# Design review: a minibinder against phosphohistidine phosphatase

The target was a phosphohistidine phosphatase from Micromonosporaceae.

Target sequence: MTDTSGTGPIGAGGRPMAPRRVLVLLRHAKAERPTGGPDAERPLTARGHADAAAAGAWLDHGGYLPTVVFCSPAKRTRQTWHDAALGMAAPPTRPARAASPASDGPTGTVRSSVATPPAATGTRAGVPAVRYDQRIYHGYATDLLDLVRSTDPDATTLLLIGHNPTISELSTLLDPVHADPDGLRTSGIVVHGIDGEWAGVREQAGPIVKWHTARG

Starting binder sequence: MKKISLKEFFKLIKNDFQYFNPPHFEELESEILKEFAKKGGKELTDKELFRLYVKFLKKFRKLEEKLEKQQ

The predicted pose of the binder on its target:
């Protein structure tokens, strides 16, 4: 039996603990069924609106607030973005799971006093830059990868809001081993870690960090 | 903490609303600019910017919903 006590310093559990950049993929929330009008104008259902807000809240809670948003121009993706933004702004709900009675938590203090100083990149908790791009509606996954490469070099969190199959195919291009073969569901979120600069993002080099299917 | 003017704020969010009704954007922009002129405030902190964005978004959505009901 060989002794395995001398683990190498690199590669063994070398998962980045906090990638400096993240790509967040969000599939639009549930849309109304086709009614014969233009596909690009199909709106979200009432459930879709609630789910998209839940997605925004999840992103806020998880520390994935975007500094840049790329969004398809379709109505259902535009509405998903706006509902998510409202969900990011929602006051924290006192969850039933927070049974602790002393959770007065000055919410701002929790962010600043407990963990680390705000070492977040230069983007304050202001308004993200939103860009609509037709390639998210009509293009291929490789077009979306090119769009990701065009992201402002200073951005730390990119949110890309799009459609199946293409958004799921992009997730698979970035992490073919761990991407869900069934793809993202409506209001589904996948967070990919990005090592290095946006311009250098390549296939098989964006490991999945976290995933979630938002339901409000 | 970087402060920006309301004019800069509306420039920043204009692209977000480009696929929606431009007259609604312009109406709300004008209303908010007049309101802030009365208060003498011109520059906003990041906290104020996001709160204003959310307020704008809620009002904008109501105008869009009203337009849809008229059709």
């Amino acid at each position: 039996m060989t002794d395995t006590s001398g683990t190498g310093p690199i590669g063994a559990g070398g998962r980045p603990m906090a990638p400096r950049r993240v790509l967040v993929l969000l599939r639009h929330a549930k849309a109304e069924r086709p009614t014969g009008g233009p596909d690009a104008e199909r709106p979200l259902t009432a459930r879709g609106h609630a789910d998209a807000a839940a997605a925004g809240a999840w992103l806020d809670h998880g520390g994935y607030l975007p500094t840049v948003v790329f969004c398809s121009p379709a109505k259902r993706t535009r509405q998903t973005w706006h509902d998510a933004a409202l969900g990011m702004a929602a006051p924290p709900t006192r969850p039933a799971r927070a049974a602790s009675p002393a959770s007065d938590g000055p919410t701002g203090t929790v962010r600043s006093s407990v963990a680390t100083p705000p070492a977040a990149t230069g983007t304050r908790a202001g308004v993200p830059a939103v860009r609509y791009d037709q390639r998210i509606y009509h293009g291929y996954a490789t077009d979306l990868l090119d769009l990701v490469r065009s992201t402002d070099p200073d951005a730390t969190t990119l949110l890309l809001i799009g459609h199946n199959p293409t958004i799921s195919e992009l997730s698979t291009l970035l992490d073919p081993v761990h991407a869900d073969p069934d793809g993202l569901r409506t209001s589904g979120i996948v967070v990919h870690g990005i090592d290095g600069e946006w311009a250098g993002v390549r296939e098989q080099a964006g490991p999945i960090v976290k995933w979630h299917t938002a339901r409000g | 903490m970087k402060k920006i003017s309301l004019k800069e704020f509306f420039k920043l969010i204009k692209n977000d609303f480009q696929y929606f009704n431009p007259p609604h954007f312009e109406e709300l922009e004008s209303e908010i600019l007049k309101e802030f002129a009365k208060k003498g405030g011109k520059e906003l902190t990041d906290k104020e910017l996001f709160r204003l964005y959310v307020k704008f978004l809620k009002k904008f959505r109501k105008l869009e919903e009203k337009l849809e009901k008229q059709q």

All structures and binding changes described here were predicted by a computational model, not observed in an experiment.

## Step 1: V54→I and L57→M

With V54→I and L57→M installed, the design was predicted to be an inferior binder to the start. In the binder's third helix, V54 had rested on target A89, and L57 on target H82 and L86. Both replacements kept those partners and also reached target A85. The contacts did not explain the decline, and the starting sequence remained the working design.

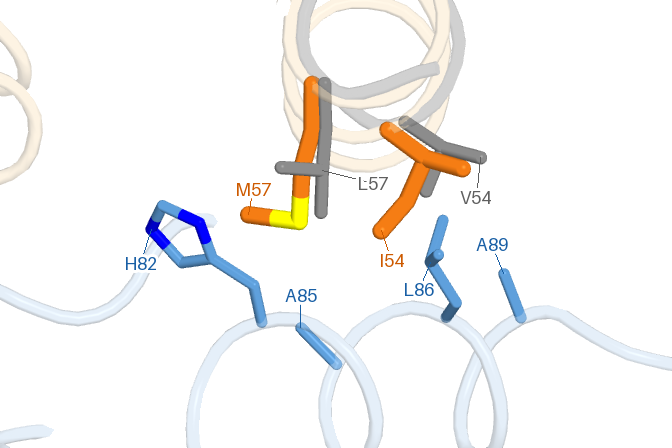
V54→I and L57→M beside target H82, A85, L86 and A89, with old side chains gray, new ones orange and target residues blue. In every panel, a dashed line is a polar contact in that particular model; the text goes by what most predictions agree on, which may be fewer bonds.

## Step 2: M1→G, D16→Q and V54→L

Incorporating M1→G, D16→Q and V54→L reduced predicted affinity. D16, in the binder's first helix, had hydrogen-bonded to target W81, H82 and Y132. Glutamine traded that network for a bond to the backbone of target P128, probably a poor exchange. Binder G1 also lost methionine's faint contact with target R124, while L54 spread onto target A85 and L86.

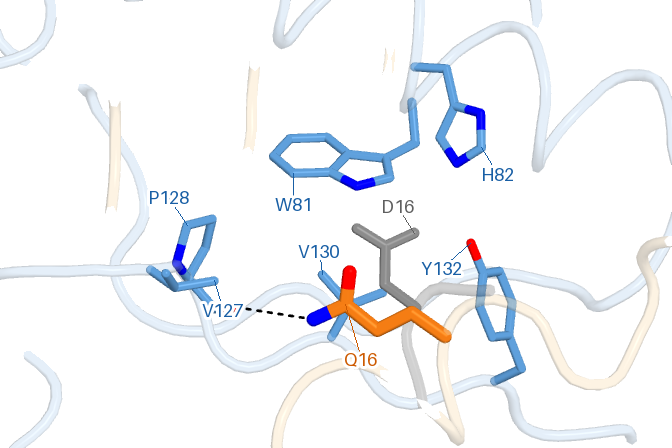
D16→Q among target W81, H82, P128, V130 and Y132.

## Step 3: K2→E, N15→D and K58→Y

Introducing K2→E, N15→D and K58→Y sharply lowered predicted binding. Binder positions 2 and 15 lost glancing contacts with target R124 and V130, respectively, and tyrosine only grazed target L86, where K58 had lain. Lysine's flexible stem may have fitted better than a rigid ring, but these small changes did not account for so large a drop.

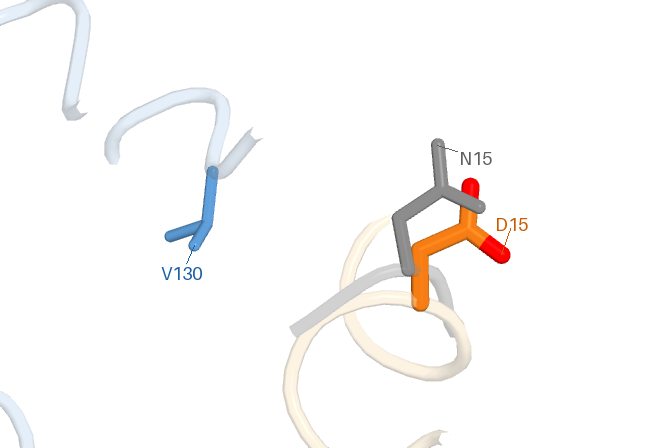
N15→D near target V130.

## Step 4: F17→L and F20→M

When F17→L and F20→M were made, the binder was predicted to bind far worse. Both first-helix rings had leaned on target H82, and F20 also on target R78. Leucine made no steady contact, and methionine kept only H82. Nearby, binder D16 lost its bond to target W81 and its backbone bond to target Y132, suggesting that the rings helped position it.

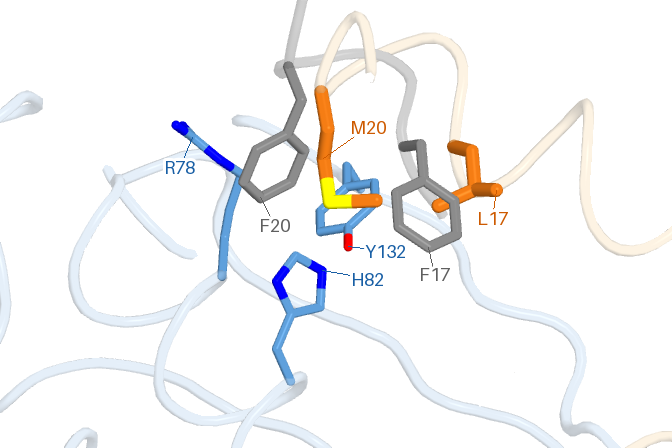
F17→L and F20→M with target R78, H82 and Y132.

## Step 5: F50→Y, V54→I and R61→F

With F50→Y, V54→I and R61→F installed, the model predicted a much inferior binder. F50 had sat against target A89, whereas the more polar tyrosine only skimmed that area. Binder I54 still met A89, and F61 exchanged arginine's salt bridge to target D83 for contact with target H82. The effects of these third-helix mutations could not be separated.

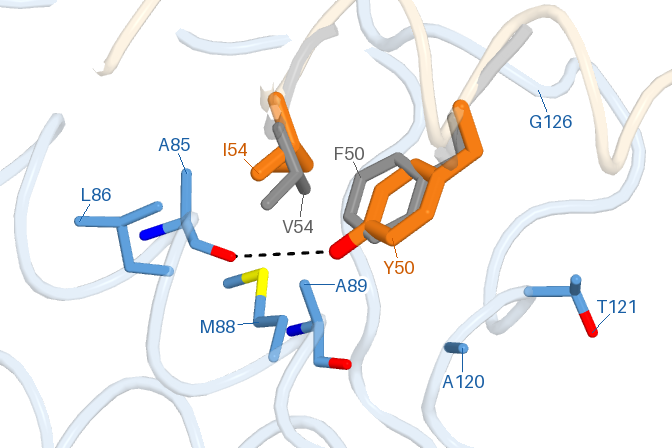
F50→Y and V54→I near target A85, M88, A89 and G126.

## Step 6: Y19→F, K47→E and R61→M

Incorporating Y19→F, K47→E and R61→M boosted predicted affinity, and all three entered the working design. Binder F19 kept tyrosine's contacts with target P73, R78 and Y132, so the hydroxyl appeared dispensable. Binder position 47, previously without a steady partner, now brushed the oppositely charged target R124.

Methionine gave up the salt bridge to target D83 and settled against target H82 and L86, plausibly extending the nonpolar interface. Elsewhere, binder L12 gained target V127 and A129, while F17 left target H82 and F20 left target R78. No single mutation could be credited.

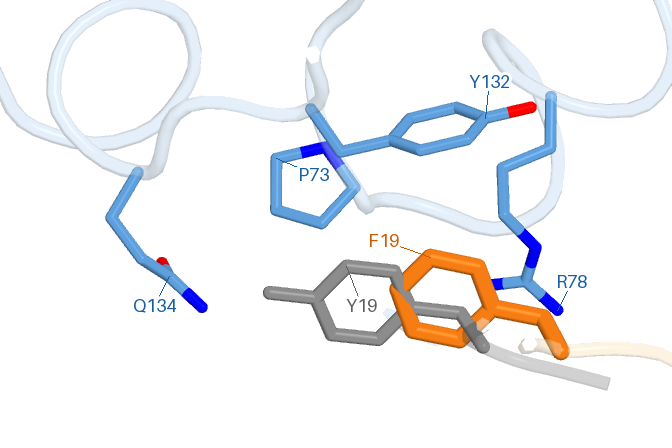
Y19→F beside target P73, R78, Y132 and Q134.

## Step 7: D16→A, E47→D and K58→E

Introducing D16→A, E47→D and K58→E lowered predicted binding relative to the new working design. Alanine retained the backbone bond to target Y132 and contact with target V130, but could not make aspartate's side-chain hydrogen bonds, a likely cost. The shorter binder D47 lost target R124, and E58 held target L86 only loosely.

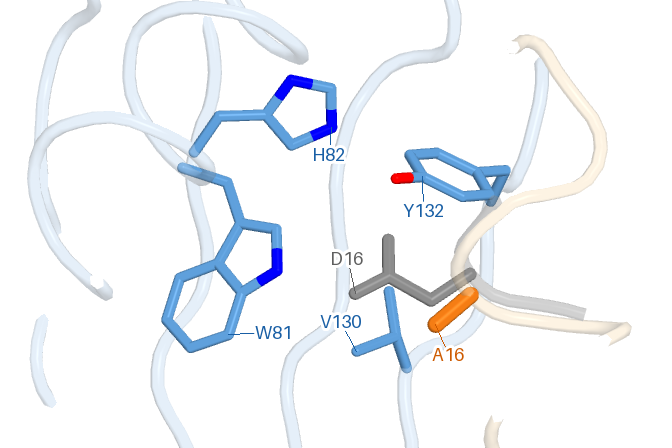
D16→A with target W81, H82, V130 and Y132.

## Step 8: F9→Y, F19→L and F50→Y

Once F9→Y, F19→L and F50→Y were made, the binder was expected to bind far worse. Binder positions 9 and 19 kept their partners. F50 had by now nestled among target M88, A89, R124, G126 and P128; tyrosine instead bonded to the backbone of target A85 and lay against target R124 and V127. The new bond may not have repaid the lost packing.

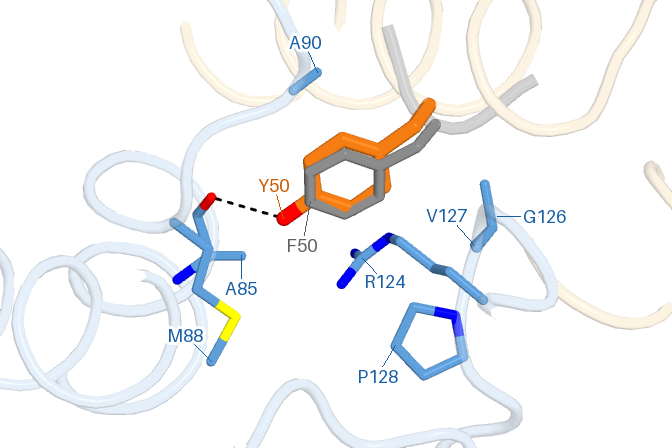
F50→Y among target A85, M88, R124, G126, V127 and P128.

## Step 9: Q18→T, F50→R and Y53→F

With Q18→T, F50→R and Y53→F installed, the binder was predicted to be markedly inferior. Arginine bonded to the backbone of target M88 but surrendered most of the ring's contacts. Binder F53, lacking a hydroxyl, lost the bond to target W81, and T18 lost a light touch on target Y132. Charge probably suited the largely nonpolar site around binder position 50 poorly.

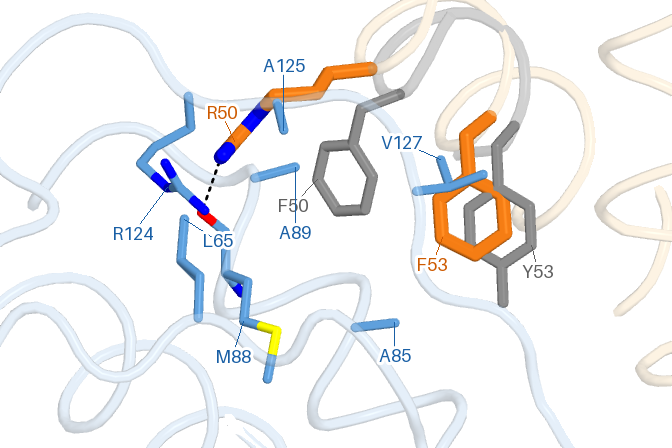
F50→R and Y53→F near target A85, M88, A89, R124 and V127.

## Step 10: L12→A, E47→L and F50→Y

Incorporating L12→A, E47→L and F50→Y greatly reduced computed affinity. Alanine no longer reached target V127 and A129, while binder L47 still grazed target R124. Tyrosine again traded packing for a bond to the backbone of target A85, and binder Y53 lost its bond to target W81. The recurring declines cast suspicion on F50→Y, although it was never tested alone.

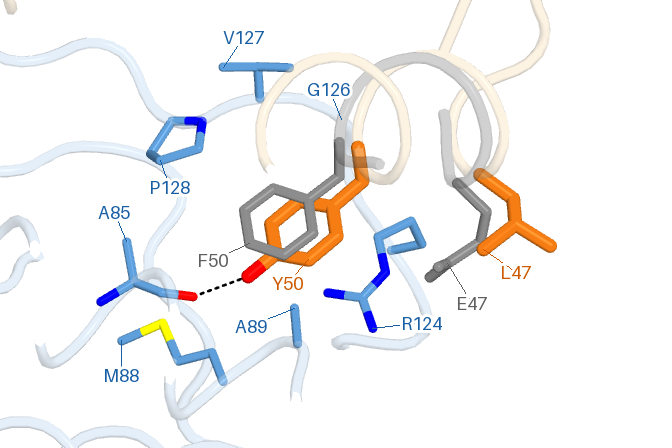
F50→Y and E47→L with target A85, M88, A89 and R124.

## Step 11: D16→Q, D46→Q and E68→K

Introducing D16→Q, D46→Q and E68→K steeply lowered modelled binding. Binder Q16 lost aspartate's hydrogen bonds, and Q46 loosened the contact with target A125 and G126. Near the end of the binder's third helix, E68 had formed a salt bridge with target K75. Lysine put like charges together there, which probably compounded the damage.

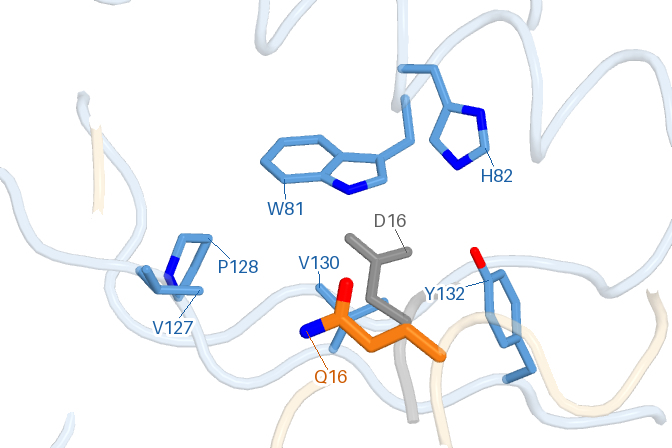
D16→Q beside target W81, H82, V130 and Y132.

## Step 12: M1→V, D16→L and V54→R

When M1→V, D16→L and V54→R were made, predicted binding was far worse. Binder position 1 had no steady partner before or after. Leucine, similar to aspartate in shape but nonpolar, reduced the hydrogen-bond network to a faint touch on target H82. Arginine spanned target A85, L86 and A89, a hydrophobic surface unlikely to welcome its charge.

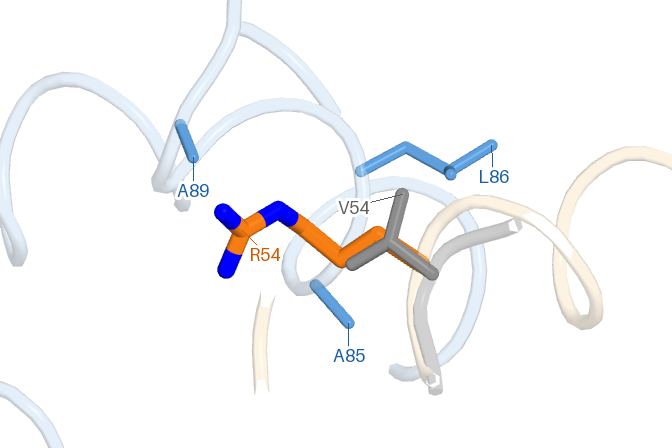
V54→R next to target A85, L86 and A89.

## Step 13: F19→W, D46→N and L57→A

With F19→W, D46→N and L57→A installed, the design was computed to be an inferior binder. Each position shed a partner: tryptophan lost target P73, asparagine target A125, and alanine target L86. Binder M61 also left L86. Although binder V54 picked up that residue, thinner coverage of it may have contributed.

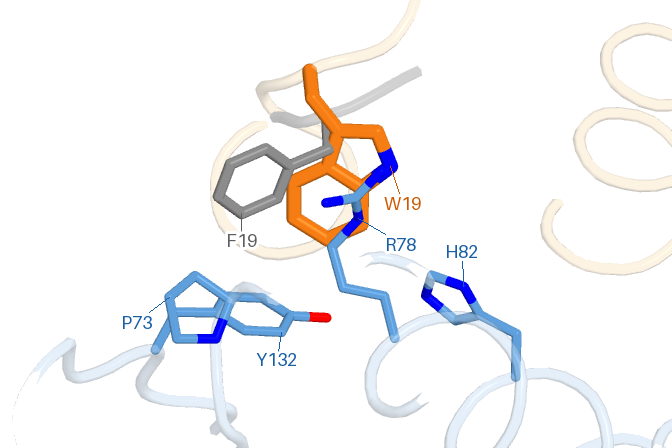
F19→W with target P73, R78, H82 and Y132.

## Step 14: F36→N and K38→E

Incorporating F36→N and K38→E boosted predicted affinity, and both joined the working design. These positions lay in the binder's second helix, with no steady target contact before or after. At the interface, binder L12 lost target V127 and D46 lost target A125, so the contacts did not explain the gain. An indirect effect through the binder's fold or charge was possible.

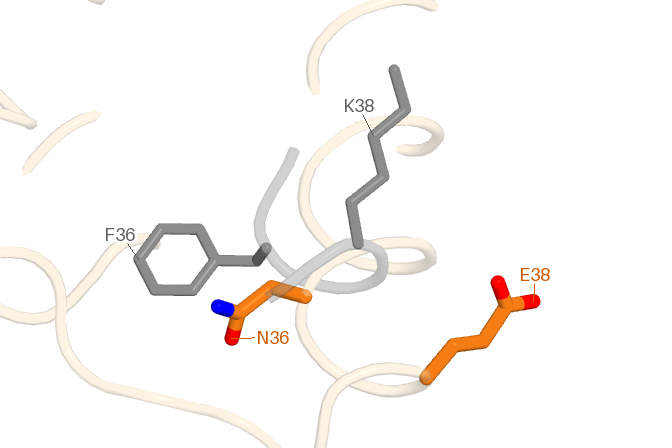
F36→N and K38→E, with no target residue close enough to draw.

## Step 15: D16→Q, K39→L and K58→A

Introducing D16→Q, K39→L and K58→A into this working design lowered predicted binding. Glutamine again bonded to the backbone of target P128 in place of target W81, H82 and Y132. Alanine scarcely reached target L86, and binder position 39 stayed off the interface. The losses at binder positions 16 and 58 were the likelier causes.

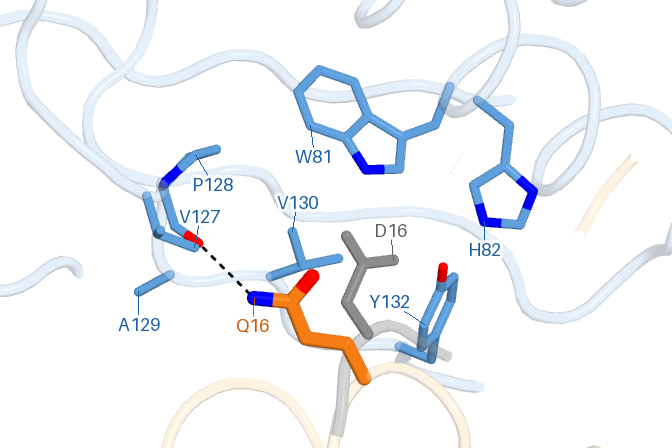
D16→Q near target W81, H82, P128, V130 and Y132.

## Step 16: D16→E and E68→D

After D16→E and E68→D were made, the binder was predicted to bind much worse. Both mutations preserved charge, and binder D68 still paired with target K75. Binder E16, however, kept only its contact with target V130 and lost the hydrogen bonds. This suggested that the site needed aspartate's exact reach, and that negative charge alone was insufficient.

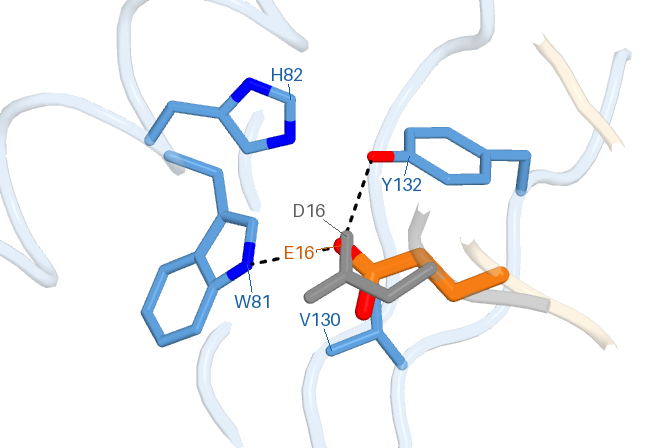
D16→E among target W81, H82, V130 and Y132.

## Step 17: E64→K and E68→M

With E64→K and E68→M installed, the model predicted a roughly equivalent binder, and neither was kept. Lysine lost glutamate's faint contacts with target K75 and R78, while methionine replaced the K75 salt bridge with a light touch. That bridge therefore seemed to contribute little.

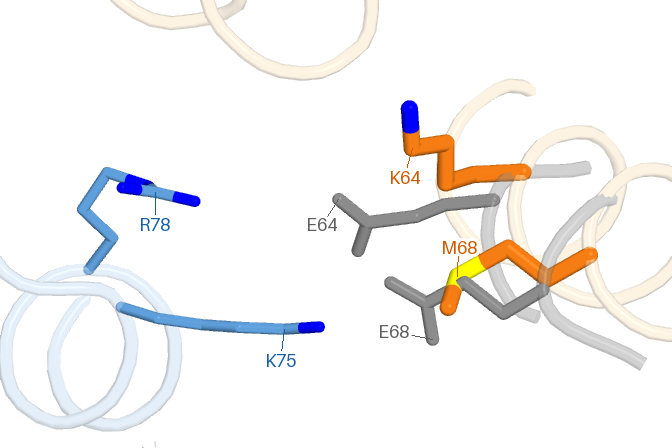
E64→K and E68→M beside target K75 and R78.

## Step 18: K39→L and L57→I

Incorporating K39→L and L57→I did not appreciably alter predicted affinity, so the working design stood. Binder position 39 again had no steady partner, and isoleucine preserved leucine's contacts with target H82 and L86. An aliphatic side chain of the same size appeared acceptable there.

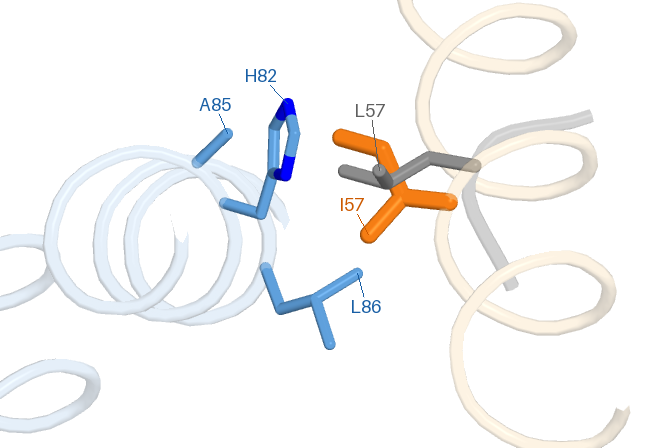
L57→I with target H82, A85 and L86.

## The final design

The best design came from step 14 and carried Y19→F, F36→N, K38→E, K47→E and R61→M. It was predicted to bind far better than the start, and its interface was modelled with confidence.

Final binder sequence: MKKISLKEFFKLIKNDFQFFNPPHFEELESEILKENAEKGGKELTDEELFRLYVKFLKKFMKLEEKLEKQQ

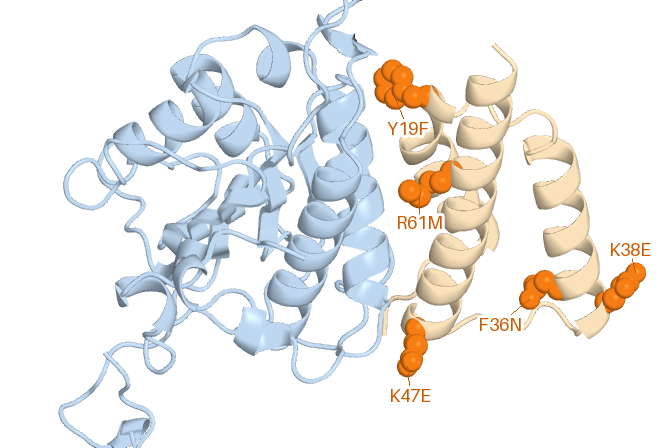
The final complex, with the target pale blue, the binder pale orange and side chains that differ from the start as orange spheres.

## What the predictions favored

In the binder's first helix, the predictions favored aspartate at position 16, hydrogen-bonded to target W81, H82 and Y132. Every design with alanine, glutamine, glutamate or leucine there fared worse, though each carried other mutations. Around it, the preferred binder had F19 against target P73, R78 and Y132, F20 against target H82, and hydrophobic F9 and L12 on target V127 and A129. Replacing binder F17 and F20 together was strongly disfavored.

In the third helix, they favored phenylalanine at 50 against target M88 and A89, tyrosine at 53 against target V127, and compact valine at 54 against target A89. Medium-sized nonpolar residues suited target H82 and L86: leucine or isoleucine at binder position 57 and methionine at 61, with K58 alongside. The salt bridges to target D83 and K75 appeared expendable, and the second-helix pair N36 and E38 helped for unexplained reasons.

Judging from combined mutations, the changes to avoid in the binder were replacing D16, putting tyrosine or arginine at 50, enlarging 54, and trimming 12, 57 or 58 to alanine.